User: The target is a bacterial DUF465 domain-containing protein: MLHEYRDVIAKLKVEDKYFEKMFEKHNALDEEIAQLEKNMADQFEIEKMKKEKLKLKDQVYSHIMTYKKENNL
The starting antibody Fv, numbered sequentially along each chain, is: VH: EVKLEESGGGLVQPGGSMKLSCATSGFDFSEYVMDWVRQSPEKGLEWVAEIAPASLGYATYYAESVKGRFTISRDDSKRRVYLQMNTLRAEDTGIYYCTGGDFLSYGYDYWGQGTLVTVSA VL: DVVMTQTPLSLPVSLGNQASISCRSSQSLLDSDGETYLHWYLQKPGQSPKLLIYKVSKQASGVPDRFSGSGSGTDFTLKISRVEAEDLGVYFCSQDSHEPVTFGSGTKLEIK

Structure prediction before any mutation:
Amino acid sequence: MLHEYRDVIAKLKVEDKYFEKMFEKHNALDEEIAQLEKNMADQFEIEKMKKEKLKLKDQVYSHIMTYKKENNL
Amino acid sequence: EVKLEESGGGLVQPGGSMKLSCATSGFDFSEYVMDWVRQSPEKGLEWVAEIAPASLGYATYYAESVKGRFTISRDDSKRRVYLQMNTLRAEDTGIYYCTGGDFLSYGYDYWGQGTLVTVSA
Amino acid sequence: DVVMTQTPLSLPVSLGNQASISCRSSQSLLDSDGETYLHWYLQKPGQSPKLLIYKVSKQASGVPDRFSGSGSGTDFTLKISRVEAEDLGVYFCSQDSHEPVTFGSGTKLEIK
Repeated sequence: MLHEYRDVIAKLKVEDKYFEKMFEKHNALDEEIAQLEKNMADQFEIEKMKKEKLKLKDQVYSHIMTYKKENNL
Repeated sequence: EVKLEESGGGLVQPGGSMKLSCATSGFDFSEYVMDWVRQSPEKGLEWVAEIAPASLGYATYYAESVKGRFTISRDDSKRRVYLQMNTLRAEDTGIYYCTGGDFLSYGYDYWGQGTLVTVSA
Repeated sequence: DVVMTQTPLSLPVSLGNQASISCRSSQSLLDSDGETYLHWYLQKPGQSPKLLIYKVSKQASGVPDRFSGSGSGTDFTLKISRVEAEDLGVYFCSQDSHEPVTFGSGTKLEIK
């Protein structure tokens, strides 16, 4: 799935510590939300975490597209 | 409730054309990567084509076996994805699934029921 | 293309017993971003595939705890701790670490 964009992620993770932390936080939230949904945890808390994950996803995508534009990709 | 519904399959002669459609509902379609995956007894599950969401520039990708013959597209306002298939060959026969995935999760979360495409003289 | 080899191709099992399905890839699935894009799907009779496990061990939404995934590199396993009648069908592994996405040939789980 979108391997060209995954290659950009790999470069950004090495070159940008802020991006690396943001990407890792997104993936950690994704896993935690799945676990909480399975255990029928507080739906308000789950929805709050989903909104945070969505914000991180938007930031990750924005960094990818900025990198591609700056490198004429 | 998530729904993906493929249509437009059927019988077609070699060299012919066909357009598949996939109607979607119940998920954030405009943020999903959308794919076509086909299944046949000879080759099993085989990825065909992929289109990125608007936020990733609508980039398109194709399996080598279909490049130049197939075109994937999407209409976010209608929540639909399409596959235009030209110059069809017997080897294109199979069940075509519309699939969707969240790029950062990297699985095909949602699959339609499939539409059968039969390419036979 | 990365070849995905599943064993066994057919797995007869008694209800309530454990089932174990192996998937091996022709290349390491550890991607350059540090993630491993190995997924498991179940196709029940007359249905389309459905995601069970993503990124080796993460359960998809609504997947029972009896399904677990493990492995790294080129060697991966799906385990079903107590097989139920609803678990019958064909299990596929897939890789998305290398272009193009490729699938295993499937393992048919059937009741003894």

Advisor: All structures and binding effects here are computed predictions, not measurements.

User: What do heavy-chain P53→I and L104→F with light-chain D96→A do to affinity?

Advisor: They sharply lower predicted affinity. Light-chain D96 hydrogen-bonds to target M1 and H3 and forms a salt bridge with R6; alanine keeps only a backbone bond to R6. That loss probably outweighs the new packing of heavy-chain I53 against target Y61 and heavy-chain F104 against target F23. The starting design remains the template.

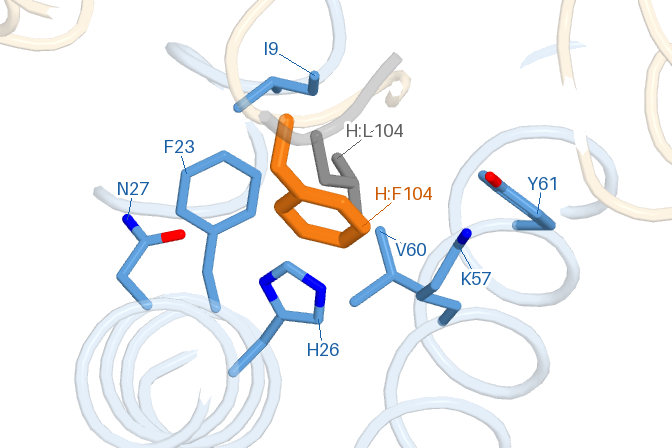
Heavy-chain L104→F (old side chain gray, new orange) among target F23, H26, K57 and V60 (blue). Each close-up shows one of several predicted models, with close polar atoms joined by dashes; the text follows the consensus of the predictions, so the two can differ.

User: Before I order heavy-chain L104→F and Y106→G with light-chain D33→I, do they hurt binding?

Advisor: No, they are predicted to help, and this becomes the template. Heavy-chain F104 keeps leucine's contacts and adds target F23, while light-chain I33 adds target I9. Heavy-chain G106 gives up tyrosine's packing against target R6, which heavy-chain F103 now meets. Better hydrophobic contact or relieved crowding could explain the gain.

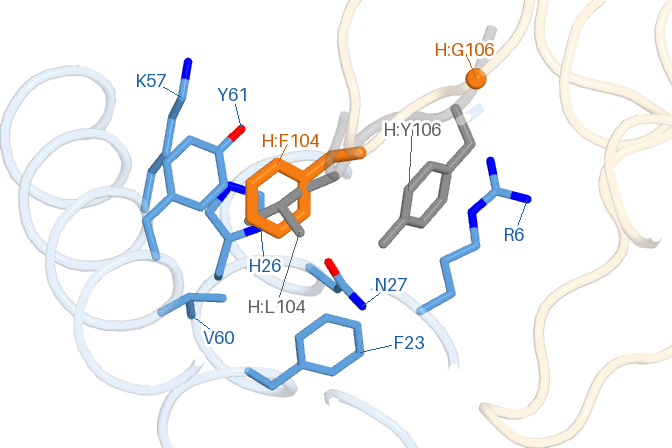
Heavy-chain L104→F and Y106→G with target R6, F23, H26 and Y61.

User: Would heavy-chain G57→D and Y108→F with light-chain D96→A tighten or loosen the grip?

Advisor: Loosen it, the predictions say. Heavy-chain D57 gains contact with target M65, and heavy-chain F108 still rests against target M1. Light-chain A96 again lacks the carboxylate that holds the target's N-terminal region, making it the likeliest cause.

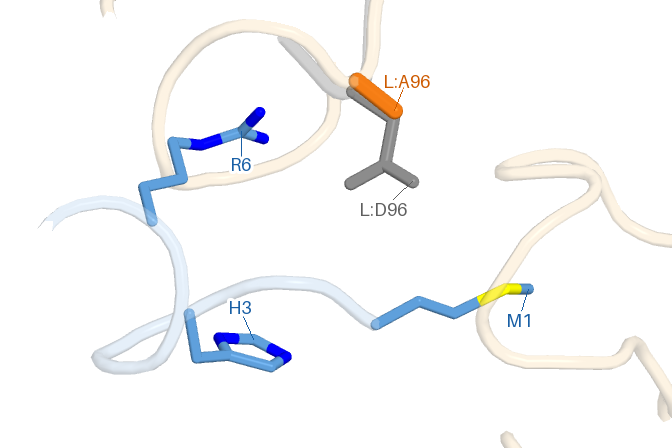
Light-chain D96→A with target M1, H3 and R6.

User: Is binding preserved with heavy-chain F103→I and light-chain S32→T and S97→I?

Advisor: No, predicted binding is greatly reduced. Heavy-chain F103 lies against target L2, Y5, R6, I9 and Y61; isoleucine loses L2 and trades R6 packing for a backbone hydrogen bond. The ring may fill this largely hydrophobic patch better, though light-chain I97, newly pressing on target R6, could share the blame.

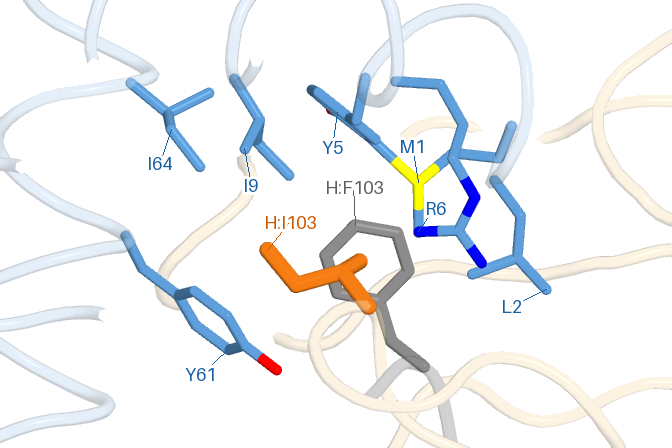
Heavy-chain F103→I with target L2, Y5, R6, I9 and Y61.

User: How do heavy-chain G101→V and light-chain I33→D and D96→T affect affinity?

Advisor: They lower computed affinity. Light-chain T96 hydrogen-bonds to target R6 but loses the salt bridge and the hold on M1 and H3, suggesting that a hydroxyl cannot stand in for the carboxylate. Light-chain D33 also lets go of target I9, A10 and K13.

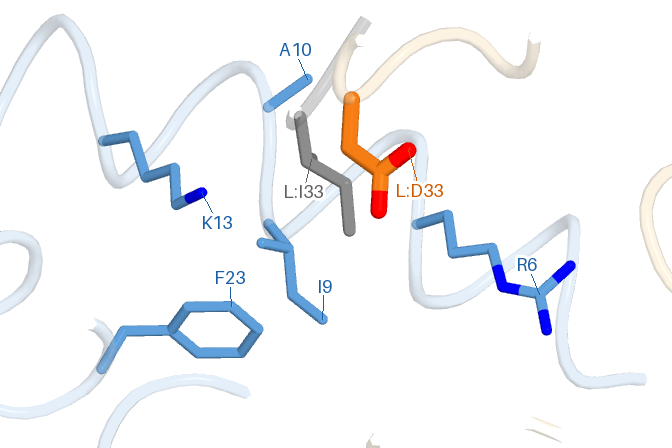
Light-chain I33→D with target R6, I9, A10 and K13.

User: If I order heavy-chain V33→F, E50→F and F104→V, does binding suffer?

Advisor: Yes, it is predicted to suffer badly. Heavy-chain V104 retains target F23 and H26 but no longer reaches K57, V60 or Y61. Heavy-chain F50 cannot make glutamate's hydrogen bond to the target L2 backbone, and together with heavy-chain F33 it may crowd the target's N-terminus.

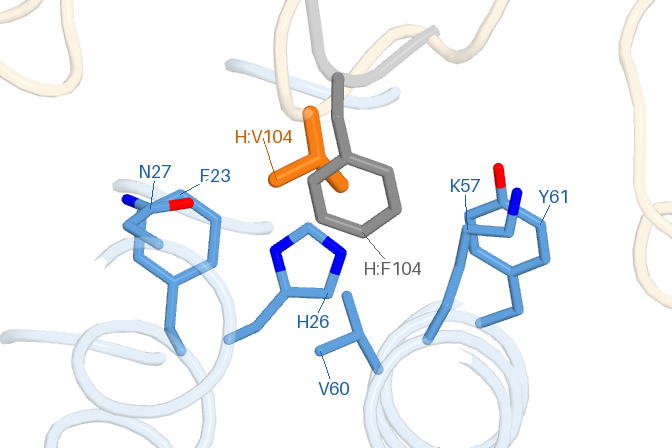
Heavy-chain F104→V with target F23, H26, K57, V60 and Y61.

User: Would heavy-chain S55→D and G107→P with light-chain D31→I strengthen or weaken the hold?

Advisor: Likely neither, as modelled, so the template stays. Heavy-chain D55 gains packing against target Y61 but sits near the like-charged target D58, effects that may cancel. The other replaced positions only graze the target, before and after.

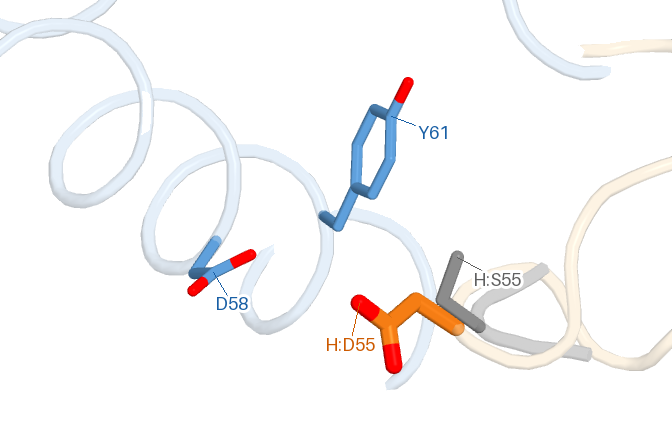
Heavy-chain S55→D with target D58 and Y61.

User: Does binding survive heavy-chain G106→A with light-chain H98→N and V101→I?

Advisor: Yes, predicted binding is essentially preserved, and the template is unchanged. These positions merely brush the target around M1, H3 and R6, which may explain why modest replacements are tolerated.

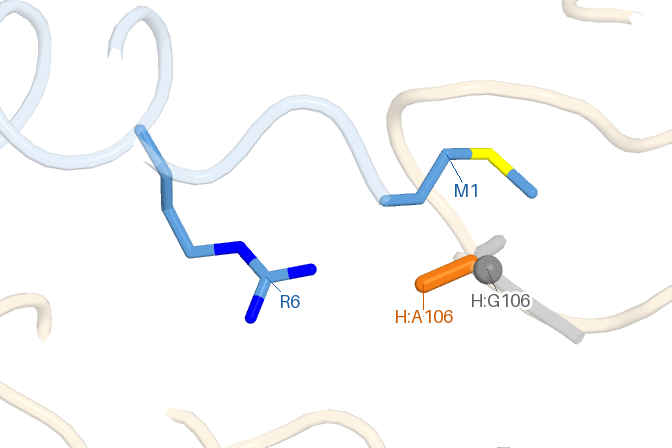
Heavy-chain G106→A with target M1 and R6.

User: What happens to affinity with heavy-chain G107→D and light-chain D31→S and E99→D?

Advisor: Nothing meaningful; computed affinity holds steady, and none is carried forward. Light-chain D99, shorter but still acidic, keeps its contact with target H3. The other positions have little contact to lose.

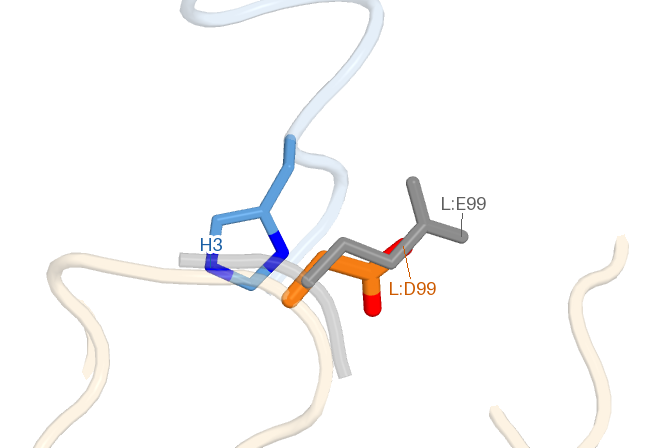
Light-chain E99→D beside target H3.

User: Before heavy-chain A52→G and light-chain D96→A and S97→T go on the order sheet, do they hurt binding?

Advisor: Yes, binding is expected to suffer. Heavy-chain G52 lacks the methyl group that touches target L2. Light-chain A96 loses target M1, H3 and the R6 salt bridge, and a new backbone bond between light-chain T97 and target R6 apparently cannot compensate.

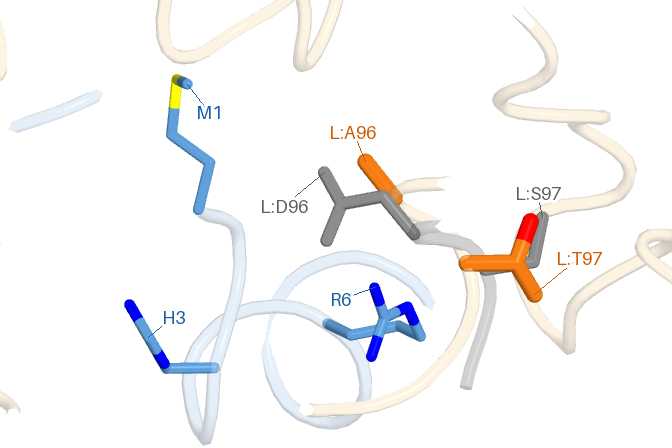
Light-chain D96→A and S97→T with target M1, H3 and R6.

User: Would heavy-chain G57→D and F104→L with light-chain I33→D tighten or loosen the grip?

Advisor: Neither, by prediction, so the template stands. Both reversions keep their target contacts here, heavy-chain D57 meets target M65, and light-chain D31 regains a salt bridge with target R6. This hints that removing heavy-chain Y106 matters in the second trial, although heavy-chain D57 could be masking a loss.

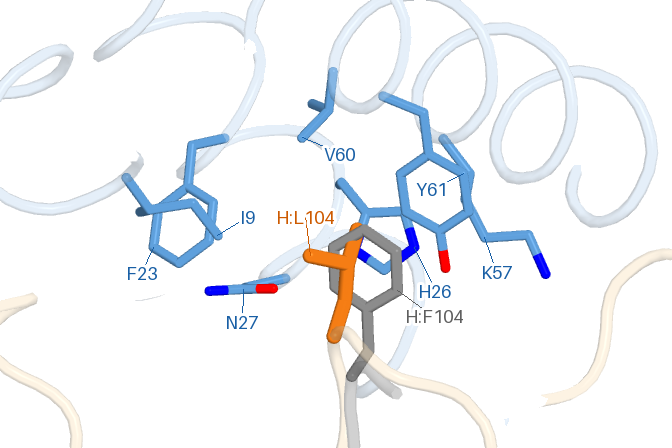
Heavy-chain F104→L with target F23, H26, K57, V60 and Y61.

User: Is binding preserved in the light-chain S97→L, E99→N and V101→W variant?

Advisor: No, modelled binding falls steeply. Light-chain N99 adds hydrogen bonds to target H3 and E4, but light-chain L97 and W101 find no firm contact. Their bulk may shift the fit, since heavy-chain A52 loses target L2 and heavy-chain A59 loses target Y5.

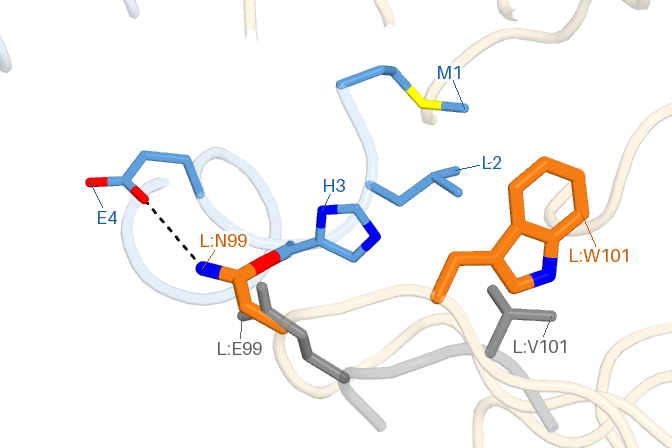
Light-chain E99→N and V101→W with target M1, L2, H3 and E4.

User: What do heavy-chain G57→S and light-chain Y37→V and S97→F do to affinity?

Advisor: They lower predicted affinity greatly. The light-chain Y37 ring lies against target R6, a good partner for an aromatic group, whereas valine scarcely reaches it. Light-chain F97 adds bulk without gaining contact and may also disturb the fit. Heavy-chain S57, like glycine, only skims target M65.

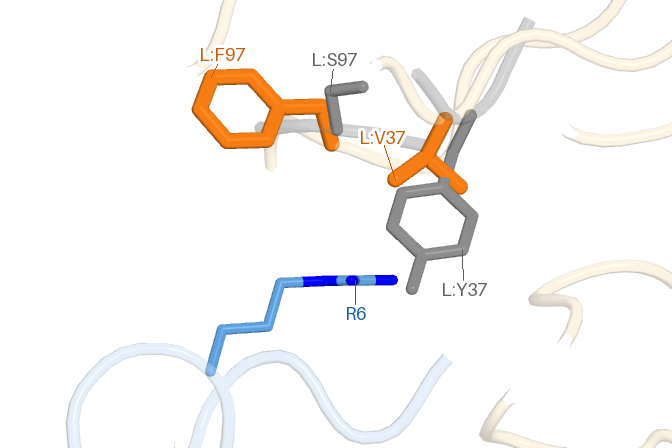
Light-chain S97→F and Y37→V near target R6.

User: Before I order heavy-chain S105→R and G107→A with light-chain S32→P, is there a cost to binding?

Advisor: No, predicted binding improves, and this becomes the template. Heavy-chain S105 has no lasting contact, whereas the long, positive arginine forms a salt bridge with target D30. That is the likeliest cause, though this trial does not isolate it. Heavy-chain A107 and light-chain P32 hardly meet the target but might steady their loops.

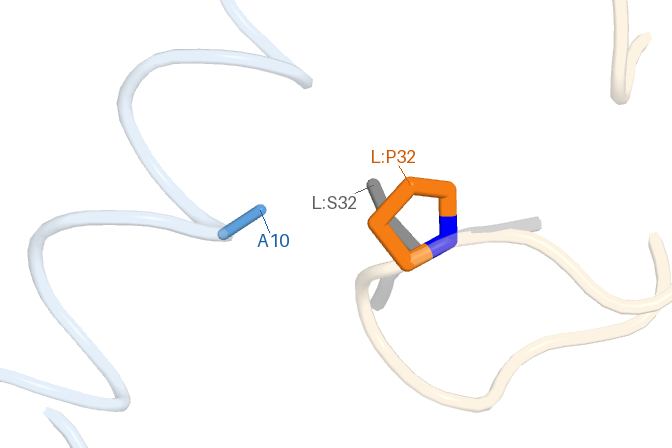
Light-chain S32→P near target A10.

User: On this template, would heavy-chain A52→G with light-chain D96→A and S97→T tighten or loosen the grip?

Advisor: They are again predicted to loosen it. Heavy-chain G52 loses target L2, and light-chain A96 keeps only its backbone bond to target R6. Gains elsewhere do not seem to make these contacts dispensable.

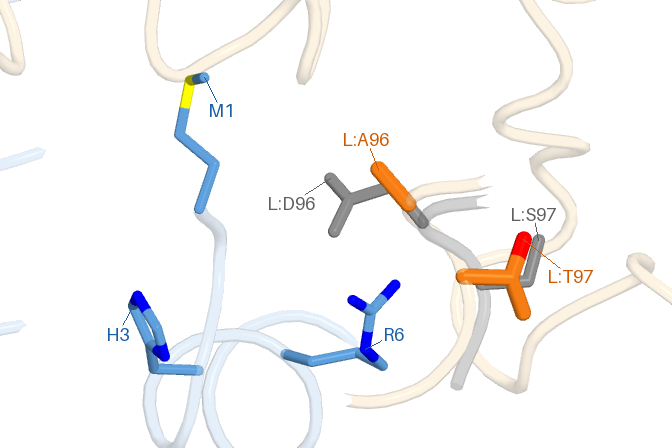
Light-chain D96→A and S97→T beside target M1, H3 and R6.

User: Is binding retained with light-chain Y37→Q, K55→Y and S97→Y?

Advisor: No, computed binding is far weaker. Light-chain Q37 loses the ring's packing against target R6, light-chain Y55 finds no stable partner, and light-chain Y97 only grazes target H3. The missing ring and the added bulk are both plausible causes.

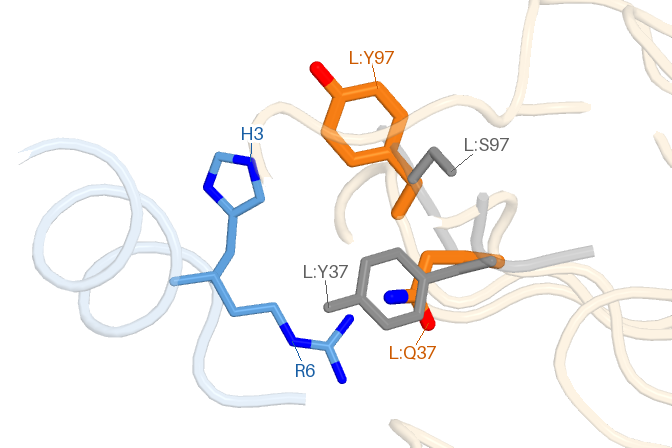
Light-chain S97→Y and Y37→Q with target H3 and R6.

User: Which design comes out best?

Advisor: The one carrying heavy-chain L104→F, S105→R, Y106→G and G107→A with light-chain S32→P and D33→I, predicted to bind far better than the start through a confidently modelled interface: VH: EVKLEESGGGLVQPGGSMKLSCATSGFDFSEYVMDWVRQSPEKGLEWVAEIAPASLGYATYYAESVKGRFTISRDDSKRRVYLQMNTLRAEDTGIYYCTGGDFFRGAYDYWGQGTLVTVSA VL: DVVMTQTPLSLPVSLGNQASISCRSSQSLLDPIGETYLHWYLQKPGQSPKLLIYKVSKQASGVPDRFSGSGSGTDFTLKISRVEAEDLGVYFCSQDSHEPVTFGSGTKLEIK

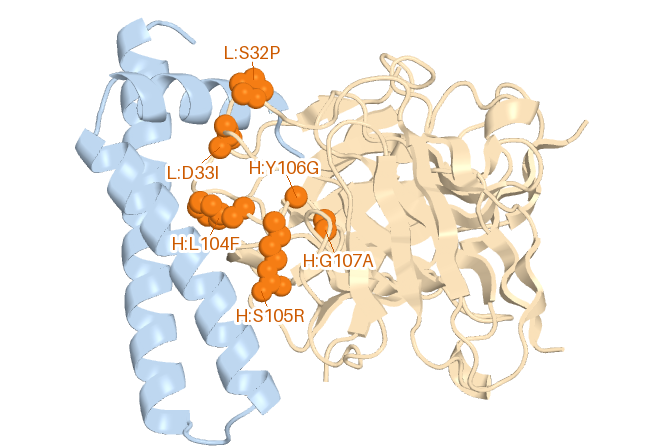
The final complex, target pale blue and binder pale orange, with side chains that differ from the start as orange spheres.

User: What does this target want from a binder?

Advisor: The predictions favor acidic side chains at the target's N-terminal end: light-chain D96 for target M1, H3 and R6, and heavy-chain E50 for the target L2 backbone. They favor aromatic rings at light-chain 37, against target R6, and heavy-chain 103, against target L2, Y5, I9 and Y61. Phenylalanine or leucine suits heavy-chain 104, spanning target F23 and V60. A small residue suits heavy-chain 106, and arginine at heavy-chain 105 pairs with target D30.

They argue against replacing light-chain D96, shrinking heavy-chain 104 to valine, or adding bulk at light-chain 97 and 101 or heavy-chain 33 and 50. Because replacements come in groups, each preference is an inference, best supported for keeping light-chain D96 and a small light-chain 97.